# A nanobody against a helical face of an AraC family regulator

The nanobody covered a mostly helical surface of an AraC family transcriptional regulator from a Bacteroidales bacterium, where aromatic and aliphatic side chains lay among charged and polar ones. All structures and binding effects were computed, not measured.

Target sequence: MTKLYSKVLGLMEEKRPWLDGDFCVGQLAKRLFCSRSVLSKTINICSGHNFRWLVNYYRIIYAAALMKKDPYMKIEEVAKLSGFNTLPTFNSAFKLMMKERPSEYMARVREATLPRRLPSMSRGLRP

Starting nanobody: QVQLQESGGGLVQAGGSLRLSCAASGNIFFLFILGWYRQAPGKEREFVAAITSRGVARYADSVKGRFTISRDNAKNTVYLQMNSLKPEDTAVYYCASPLRDYWGQGTQVTVSS

Predicted complex (target, then binder):
């Protein structure tokens, strides 16, 4: 059981199949040459979460990294690039895991990436 | 945001042991899985080990049986116990998130013959 779960995590990190919006437990089971039942049980026991949670975990940490790299990307585009088929599903998963809305996170990242974050704002100062 | 800080590297003779630490802070969901990677001079970074917040570990084949990854969730700290060290283990060791989007500064491990 632990060996199969280790293969799950390795595949998730290396192949990033969760970027595909249609990625499902059946596809993962086929790649790992195991039954869907064994795979689902393994993920639940080893992670304490179901397959959907584990997929969304990877998708959300990826989305946060996209926002950090390009803090002016549209949230809809971040969701699509992260493997979410709909914005509401992305918003729900993001808030569940990050404890804030995507727009709130993005605003904080934008403020943190301003060049030469000066304590006082001087007009005309350019980085 | 996530910050990762490694410590515990140094110079050790072949056959010796070292214990690396990774102090982590930030959004706890990013910290569900943390891992160790290493980079020898002139080589690409390679996976060493990873552990989930529930204590499930995985290892590269090259270190199985010699290295043990562990974690203290109360301290948000991940450890890598390295035993039976070989000169080929010489590298900078990095603590990282599973997508390698967050890295520490690295700690040098040098194993002399």
């Amino acid at each position: 059981m632990t060996k199969l779960y280790s293969k799950v995590l390795g595949l998730m990190e290396e192949k990033r199949p969760w970027l595909d919006g249609d990625f499902c437990v059946g596809q993962l089971a086929k790649r790992l040459f195991c039954s869907r039942s064994v795979l689902s049980k393994t993920i639940n026991i080893c992670s304490g979460h179901n397959f959907r949670w584990l997929v969304n975990y990877y998708r959300i940490i990826y989305a946060a990294a996209l926002m950090k790299k390009d803090p002016y990307m549209k949230i809809e585009e971040v969701a699509k690039l992260s493997g979410f088929n709909t914005l509401p599903t992305f918003n729900s998963a993001f808030k569940l895991m990050m404890k804030e809305r995507p727009s709130e996170y993005m605003a904080r990242v934008r403020e943190a990436t301003l060049p030469r974050r000066l304590p006082s704002m001087s007009r005309g100062l350019r980085p | 945001q996530v910050q990762l800080q490694e410590s515990g590297g140094g110079l050790v003779q072949a056959g010796g042991s070292l214990r690396l630490s990774c102090a982590a802070s930030g959004n706890i969901f990013f910290l569900f899985i943390l891992g160790w990677y290493r980079q020898a001079p002139g080589k690409e970074r390679e996976f060493v080990a990873a552990i989930t917040s529930r204590g499930v570990a995985r290892y590269a084949d090259s270190v199985k049986g010699r290295f043990t990854i562990s974690r203290d969730n109360a301290k948000n700290t991940v450890y890598l116990q390295m035993n039976s060290l070989k000169p080929e283990d010489t590298a900078v060791y990095y603590c990282a998130s599973p997508l390698r989007d967050y890295w520490g500064q690295g700690t040098q491990v040098t194993v002399s013959s």

Numbering is sequential along each chain, not by an antibody scheme. Each step was compared with the reference, the best design up to that point.

## Step 1: D101N

D101N was predicted to reduce affinity sharply. In CDR3, D101 had rested on target A65. Asparagine kept the shape without the charge, but the variant could not be placed reliably, leaving the cause unclear.

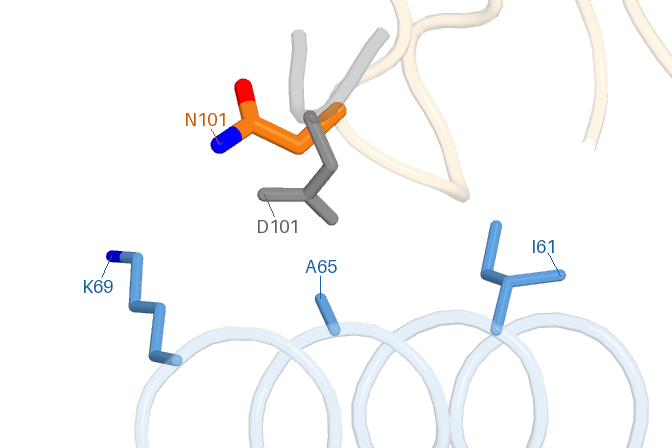
D101N, overlaid on the earlier pose near target I61, A65 and K69, with the old side chain gray, the new orange and target residues blue. The close-ups each come from a single predicted structure, whose polar contacts are dashed; the text follows the consensus of the predictions, so the two can differ.

## Step 2: F32L

F32L likely made a better binder than the reference and was carried forward. In CDR1, leucine kept phenylalanine's packing against target W53 and Y57 but left S47. Binder R54 gained a hydrogen bond to the target C46 backbone and binder D101 a salt bridge to target K68, while binder I33 lost its backbone bond to target Y57. The smaller side chain may have let the loops settle differently.

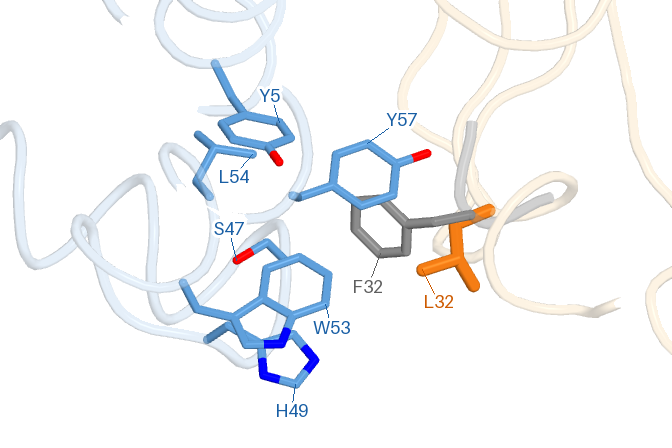
F32L among target Y5, S47, H49, W53, L54 and Y57.

## Step 3: V56S

With V56S, binding was expected to be much poorer. In CDR2, serine retained valine's contact with target Y5 and added a hydrogen bond to the C46 backbone. However, binder R54 lost its bond there, and binder D101 its salt bridge. A hydroxyl was perhaps a poor replacement for nonpolar surface beside an aromatic ring.

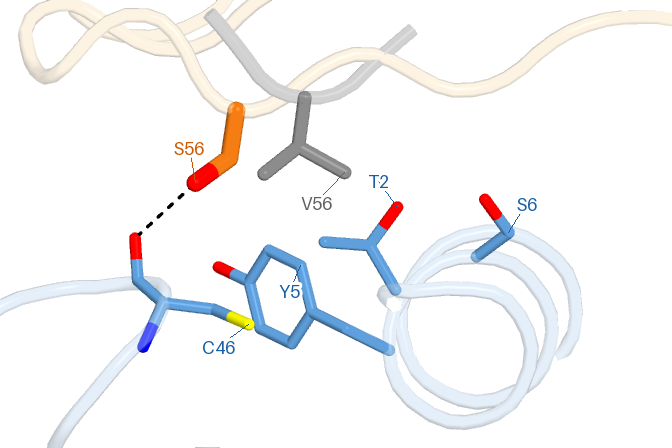
V56S beside target T2, Y5, S6 and C46.

## Step 4: R54G+Y102D

R54G+Y102D was modelled as a far weaker binder than the reference. Binder R54 had hydrogen-bonded to the backbone of target I45 and C46, while Y102 in CDR3 had grazed target K68 and Y105. No dependable pose emerged, and neither substitution could be blamed alone.

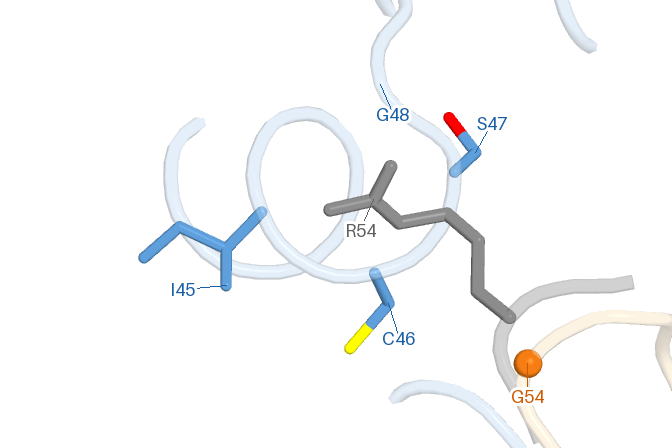
R54G near target I45, C46, S47 and G48.

## Step 5: Y102E

The binder bearing Y102E underperformed the reference in prediction. Glutamate turned a glancing contact with target K68 into a salt bridge, but binder L32 came away from target W53. The ion pair may not have repaid the cost of desolvation and lost packing.

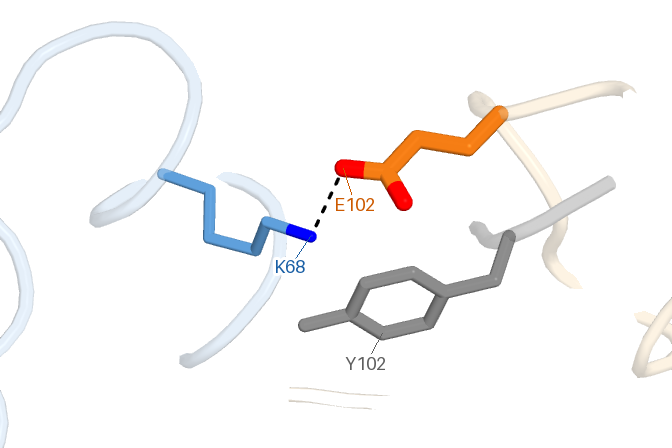
Y102E beside target K68, with the old binder overlaid on the new pose.

## Step 6: F29S+R58N

F29S+R58N was computed to lower affinity greatly. In CDR1, F29 had covered target Y57, I60, I61, M97 and M98, while R58 in CDR2 had met target G10 and E13. The variant's placement was uncertain. Stripping a ring from a hydrophobic patch was a plausible cost, though never tested alone.

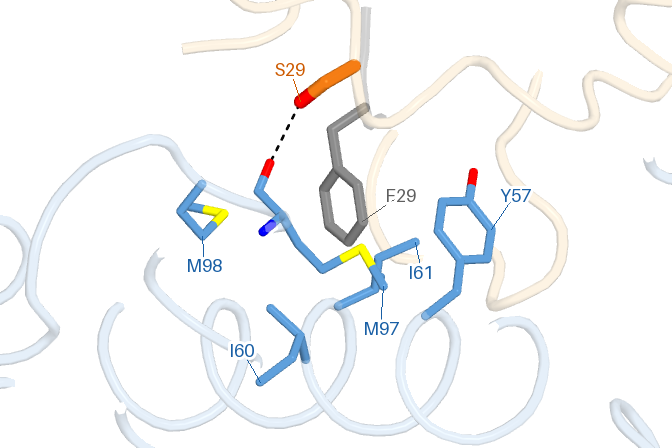
F29S facing target Y57, I60, I61, M97 and M98.

## Step 7: S53N+A57T+P98A

S53N+A57T+P98A likely gave a better binder and became the reference. Binder position 53 still had no stable contact, and position 57 kept its backbone hydrogen bond to target S6. In CDR3, proline had packed against target I61, which alanine only brushed. Binder R58 gained packing with target S6 and a salt bridge to E13, while binder D101 lost its bridge. No single substitution could be credited.

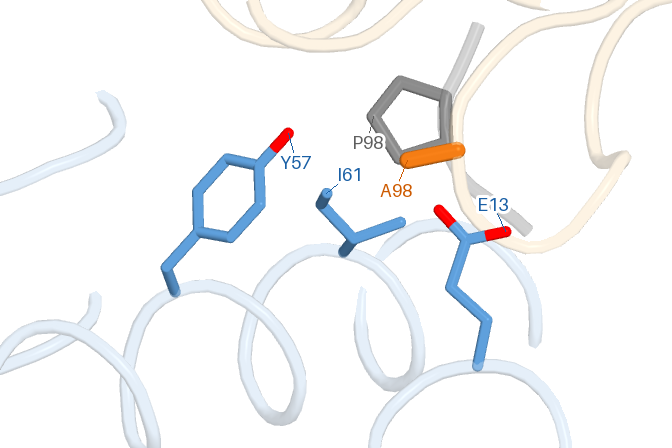
P98A near target E13, Y57 and I61.

## Step 8: L32F

With L32F, binding was predicted to be much poorer. Leucine now lay against target Y57, and phenylalanine reached both Y57 and W53. The result agreed with step 2, although the contacts did not explain it.

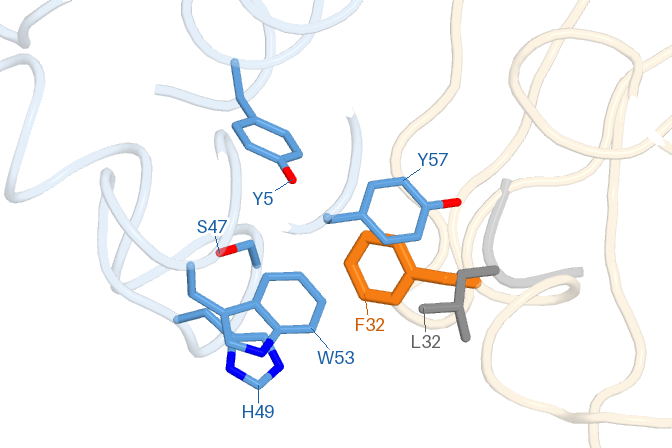
L32F among target Y5, S47, H49, W53 and Y57.

## Step 9: L99R

Set against the reference, L99R was a far weaker predicted binder. In CDR3, L99 had nestled among target W18, Y58, I61 and Y62. Arginine yielded no trustworthy pose, probably because this hydrophobic pocket accommodated charge poorly.

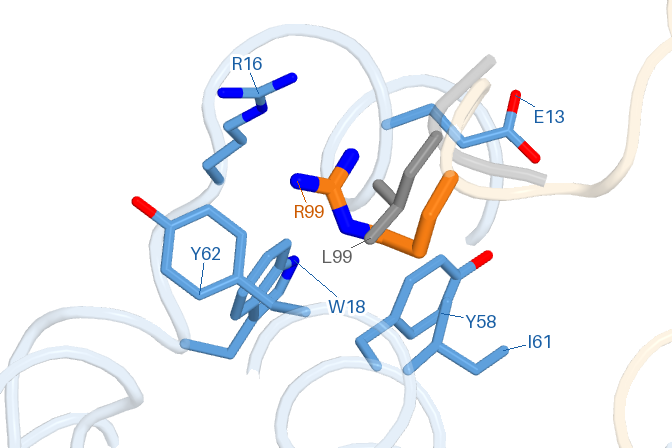
L99R with target E13, R16, W18, Y58, I61 and Y62.

## Step 10: L32F+T52A

The binder bearing L32F+T52A was predicted to perform like the reference and was not kept. Phenylalanine added target H49 and W53 to its Y57 contact, while alanine in CDR2, like threonine, only skimmed target L9. Binder N53 gained a hydrogen bond to the target S47 backbone, and binder R54 moved its bond from target C46 to I45. Compared with step 8, T52A offset the phenylalanine penalty, possibly by letting CDR2 reseat.

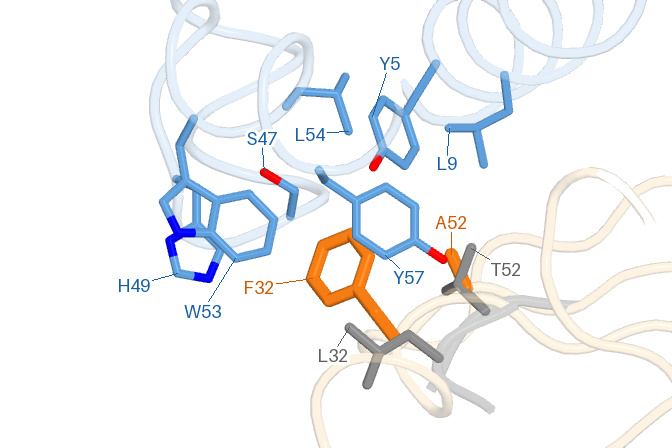
L32F+T52A near target Y5, L9, H49, W53 and Y57.

## Step 11: L32F+R58N+D101L

L32F+R58N+D101L reduced the computed affinity. Phenylalanine again reached target W53, and leucine pressed on target I61 and A65, which aspartate had hardly touched. Asparagine gave up arginine's salt bridge to target E13, and binder I33 left target Y57. L32F had already been harmful alone, and the other effects could not be separated.

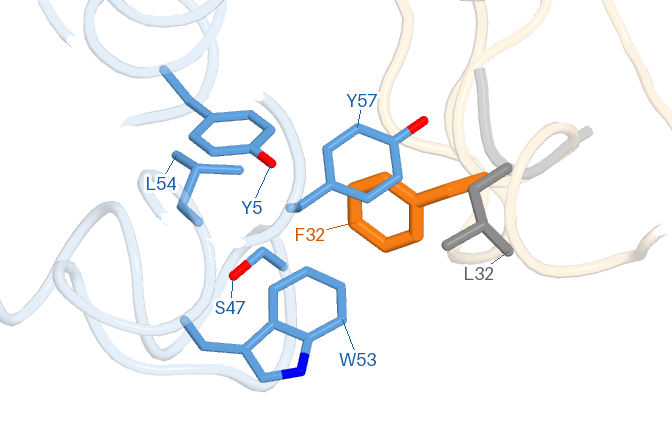
L32F beside target Y5, S47, W53, L54 and Y57.

## Step 12: L32W

L32W likely made a poorer binder than the reference. Tryptophan spread beyond target Y57 onto S47, W53 and L54, while binder R58 lost its bridge to target E13. Wider contact again failed to help, but the penalty was milder than phenylalanine's, so size alone seemed an incomplete explanation.

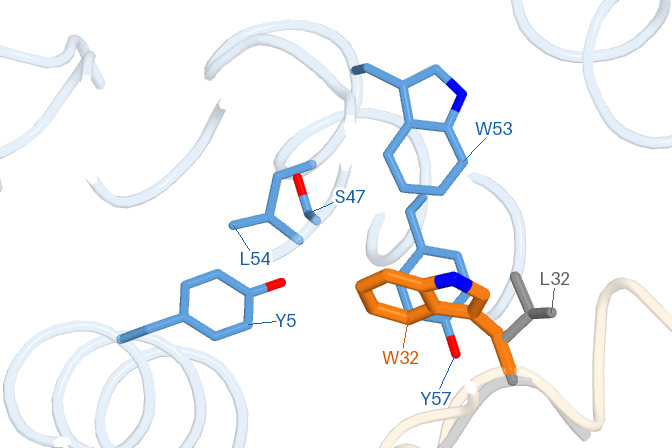
L32W among target Y5, S47, W53, L54 and Y57.

## Step 13: V56L+L99D+Y102W

With V56L+L99D+Y102W, binding was expected to be far poorer. Binder V56 had contacted target Y5, and binder Y102 had hydrogen-bonded to target K68. The variant had no reliable pose. A carboxylate in the pocket that binder L99 had filled was a likely liability, echoing step 9, but was not isolated.

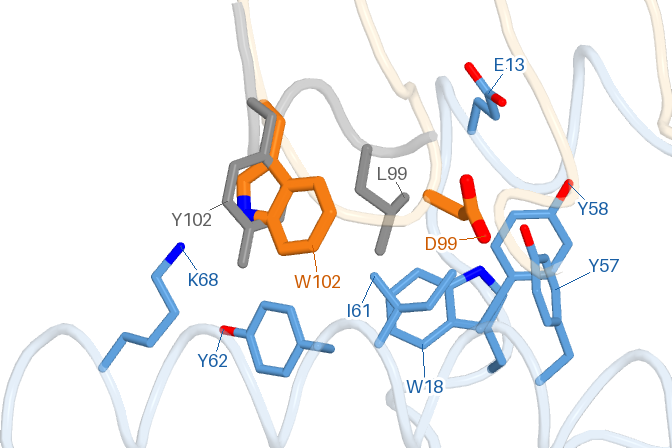
L99D+Y102W, overlaid on the earlier pose near target W18, Y58, I61, Y62 and K68.

## Step 14: R54K+L99M

R54K+L99M was modelled as a much weaker binder than the reference. Lysine kept arginine's charge but lost its hydrogen bond to the target C46 backbone. Methionine stayed in leucine's pocket, exchanging target Y62 for R16. Both substitutions were conservative, suggesting that shape mattered at one site or both.

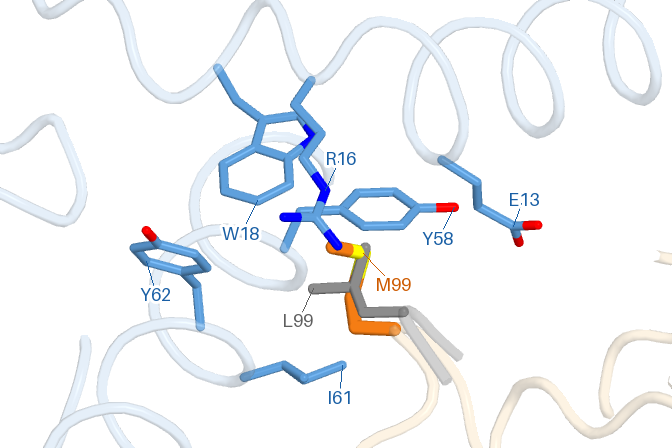
L99M with target E13, R16, W18, Y58, I61 and Y62.

## Step 15: T52A+D101A

The binder bearing T52A+D101A outperformed the reference in prediction and replaced it. Like their predecessors, binder A52 only grazed target L9, and binder A101 target I61. The CDR2 hydrogen bonds of step 10 returned, although binder F30 left target A64 and binder R58 lost its salt bridge. Reseating CDR2 or removing a charge near nonpolar residues may have helped.

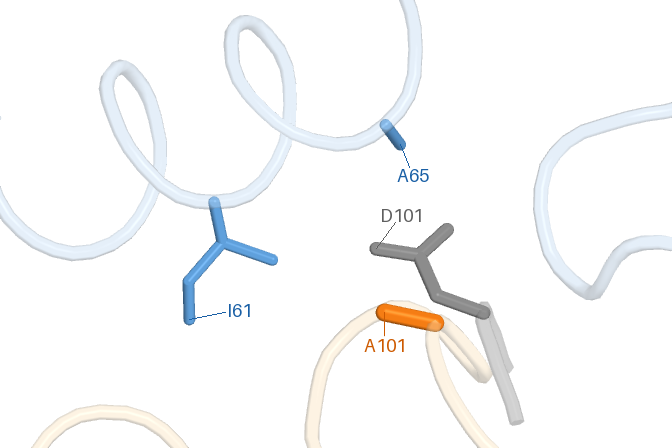
D101A beside target I61 and A65.

## Step 16: V56L+R58S

V56L+R58S was predicted to cut affinity steeply. Valine had fitted among target T2, Y5, S6 and C46, of which leucine kept only C46. Serine touched target S6 where arginine had reached G10, and binder N53 lost its hydrogen bond. Leucine may have fitted poorly, though losing arginine could also have contributed.

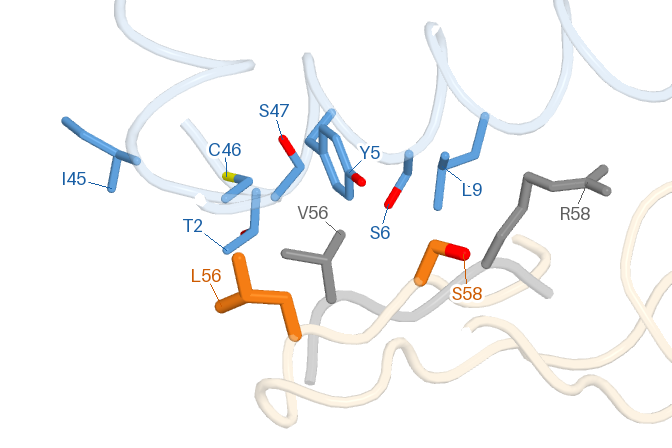
V56L+R58S near target T2, Y5, S6, L9 and C46.

## Step 17: R54G

R54G was likely on par with the reference and was not adopted. Glycine lost the hydrogen bond to the target I45 backbone and the packing with C46 and S47. Binder F30 and Y102 gained contact with target A64 and K68, respectively, perhaps compensating. Arginine appeared dispensable in this background.

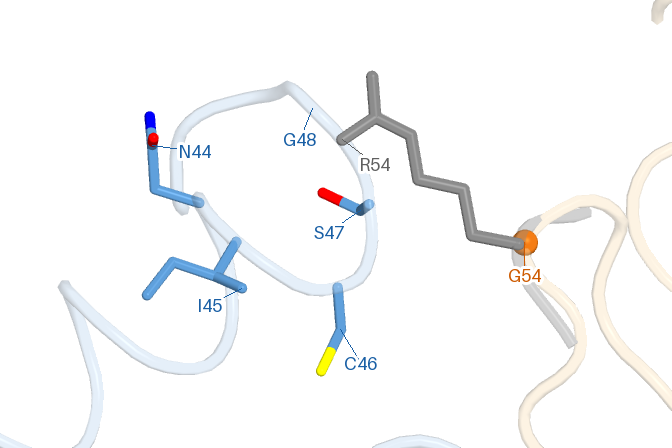
R54G beside target N44, I45, C46, S47 and G48.

## Step 18: T57I

With T57I, binding was expected to be comparable, and the reference stood. Both residues hydrogen-bonded to target S6 through their own backbone, which probably explained the tolerance.

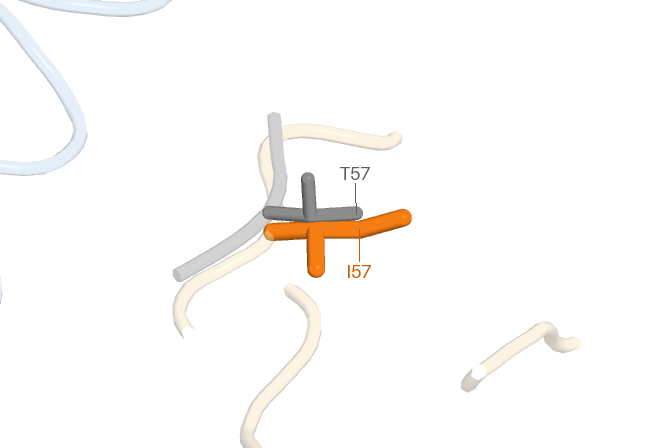
T57I, with no target residue close enough to be drawn.

## F32L+T52A+S53N+A57T+P98A+D101A

The best design came from step 15. It was predicted to bind far better than the starting nanobody, with a confidently modelled interface.

Final nanobody: QVQLQESGGGLVQAGGSLRLSCAASGNIFFLLILGWYRQAPGKEREFVAAIANRGVTRYADSVKGRFTISRDNAKNTVYLQMNSLKPEDTAVYYCASALRAYWGQGTQVTVSS

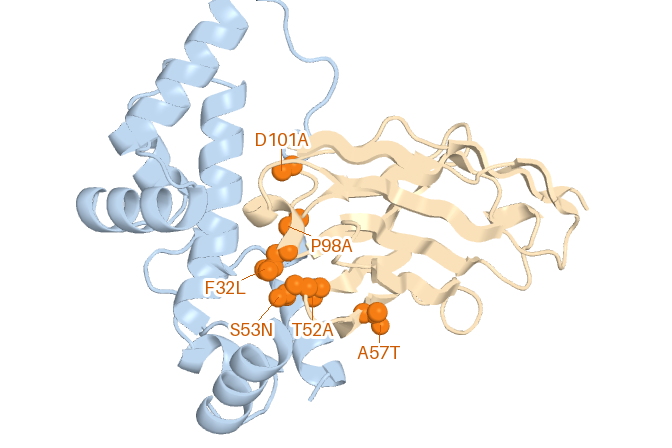
The final complex, with the target pale blue, the binder pale orange and side chains differing from the start as orange spheres.

## What the predictions favored

The predictions favored hydrophobic anchors: binder L99 among target W18, Y58, I61 and Y62; binder F29 and F30 across target Y57, I61, M97 and M98; and binder I33 on target L9 and Y57. Binder F30 and I33 were never varied. Leucine was preferred to aromatics at binder position 32, although T52A offset phenylalanine's penalty.

In CDR2, they favored a compact, nonpolar V56 against target Y5, alongside hydrogen bonds to the target backbone at I45 and S47, though these bonds were not essential. Binder position 57 tolerated different side chains. Replacing binder R58 always accompanied a loss, but was never tried alone. Alanines at binder positions 52, 98 and 101 were favored within combinations.

On the binder, the predictions argued against charge at position 99, serine at 56, asparagine at 101 and acidic residues at 102. An added contact or salt bridge did not by itself signal better predicted binding.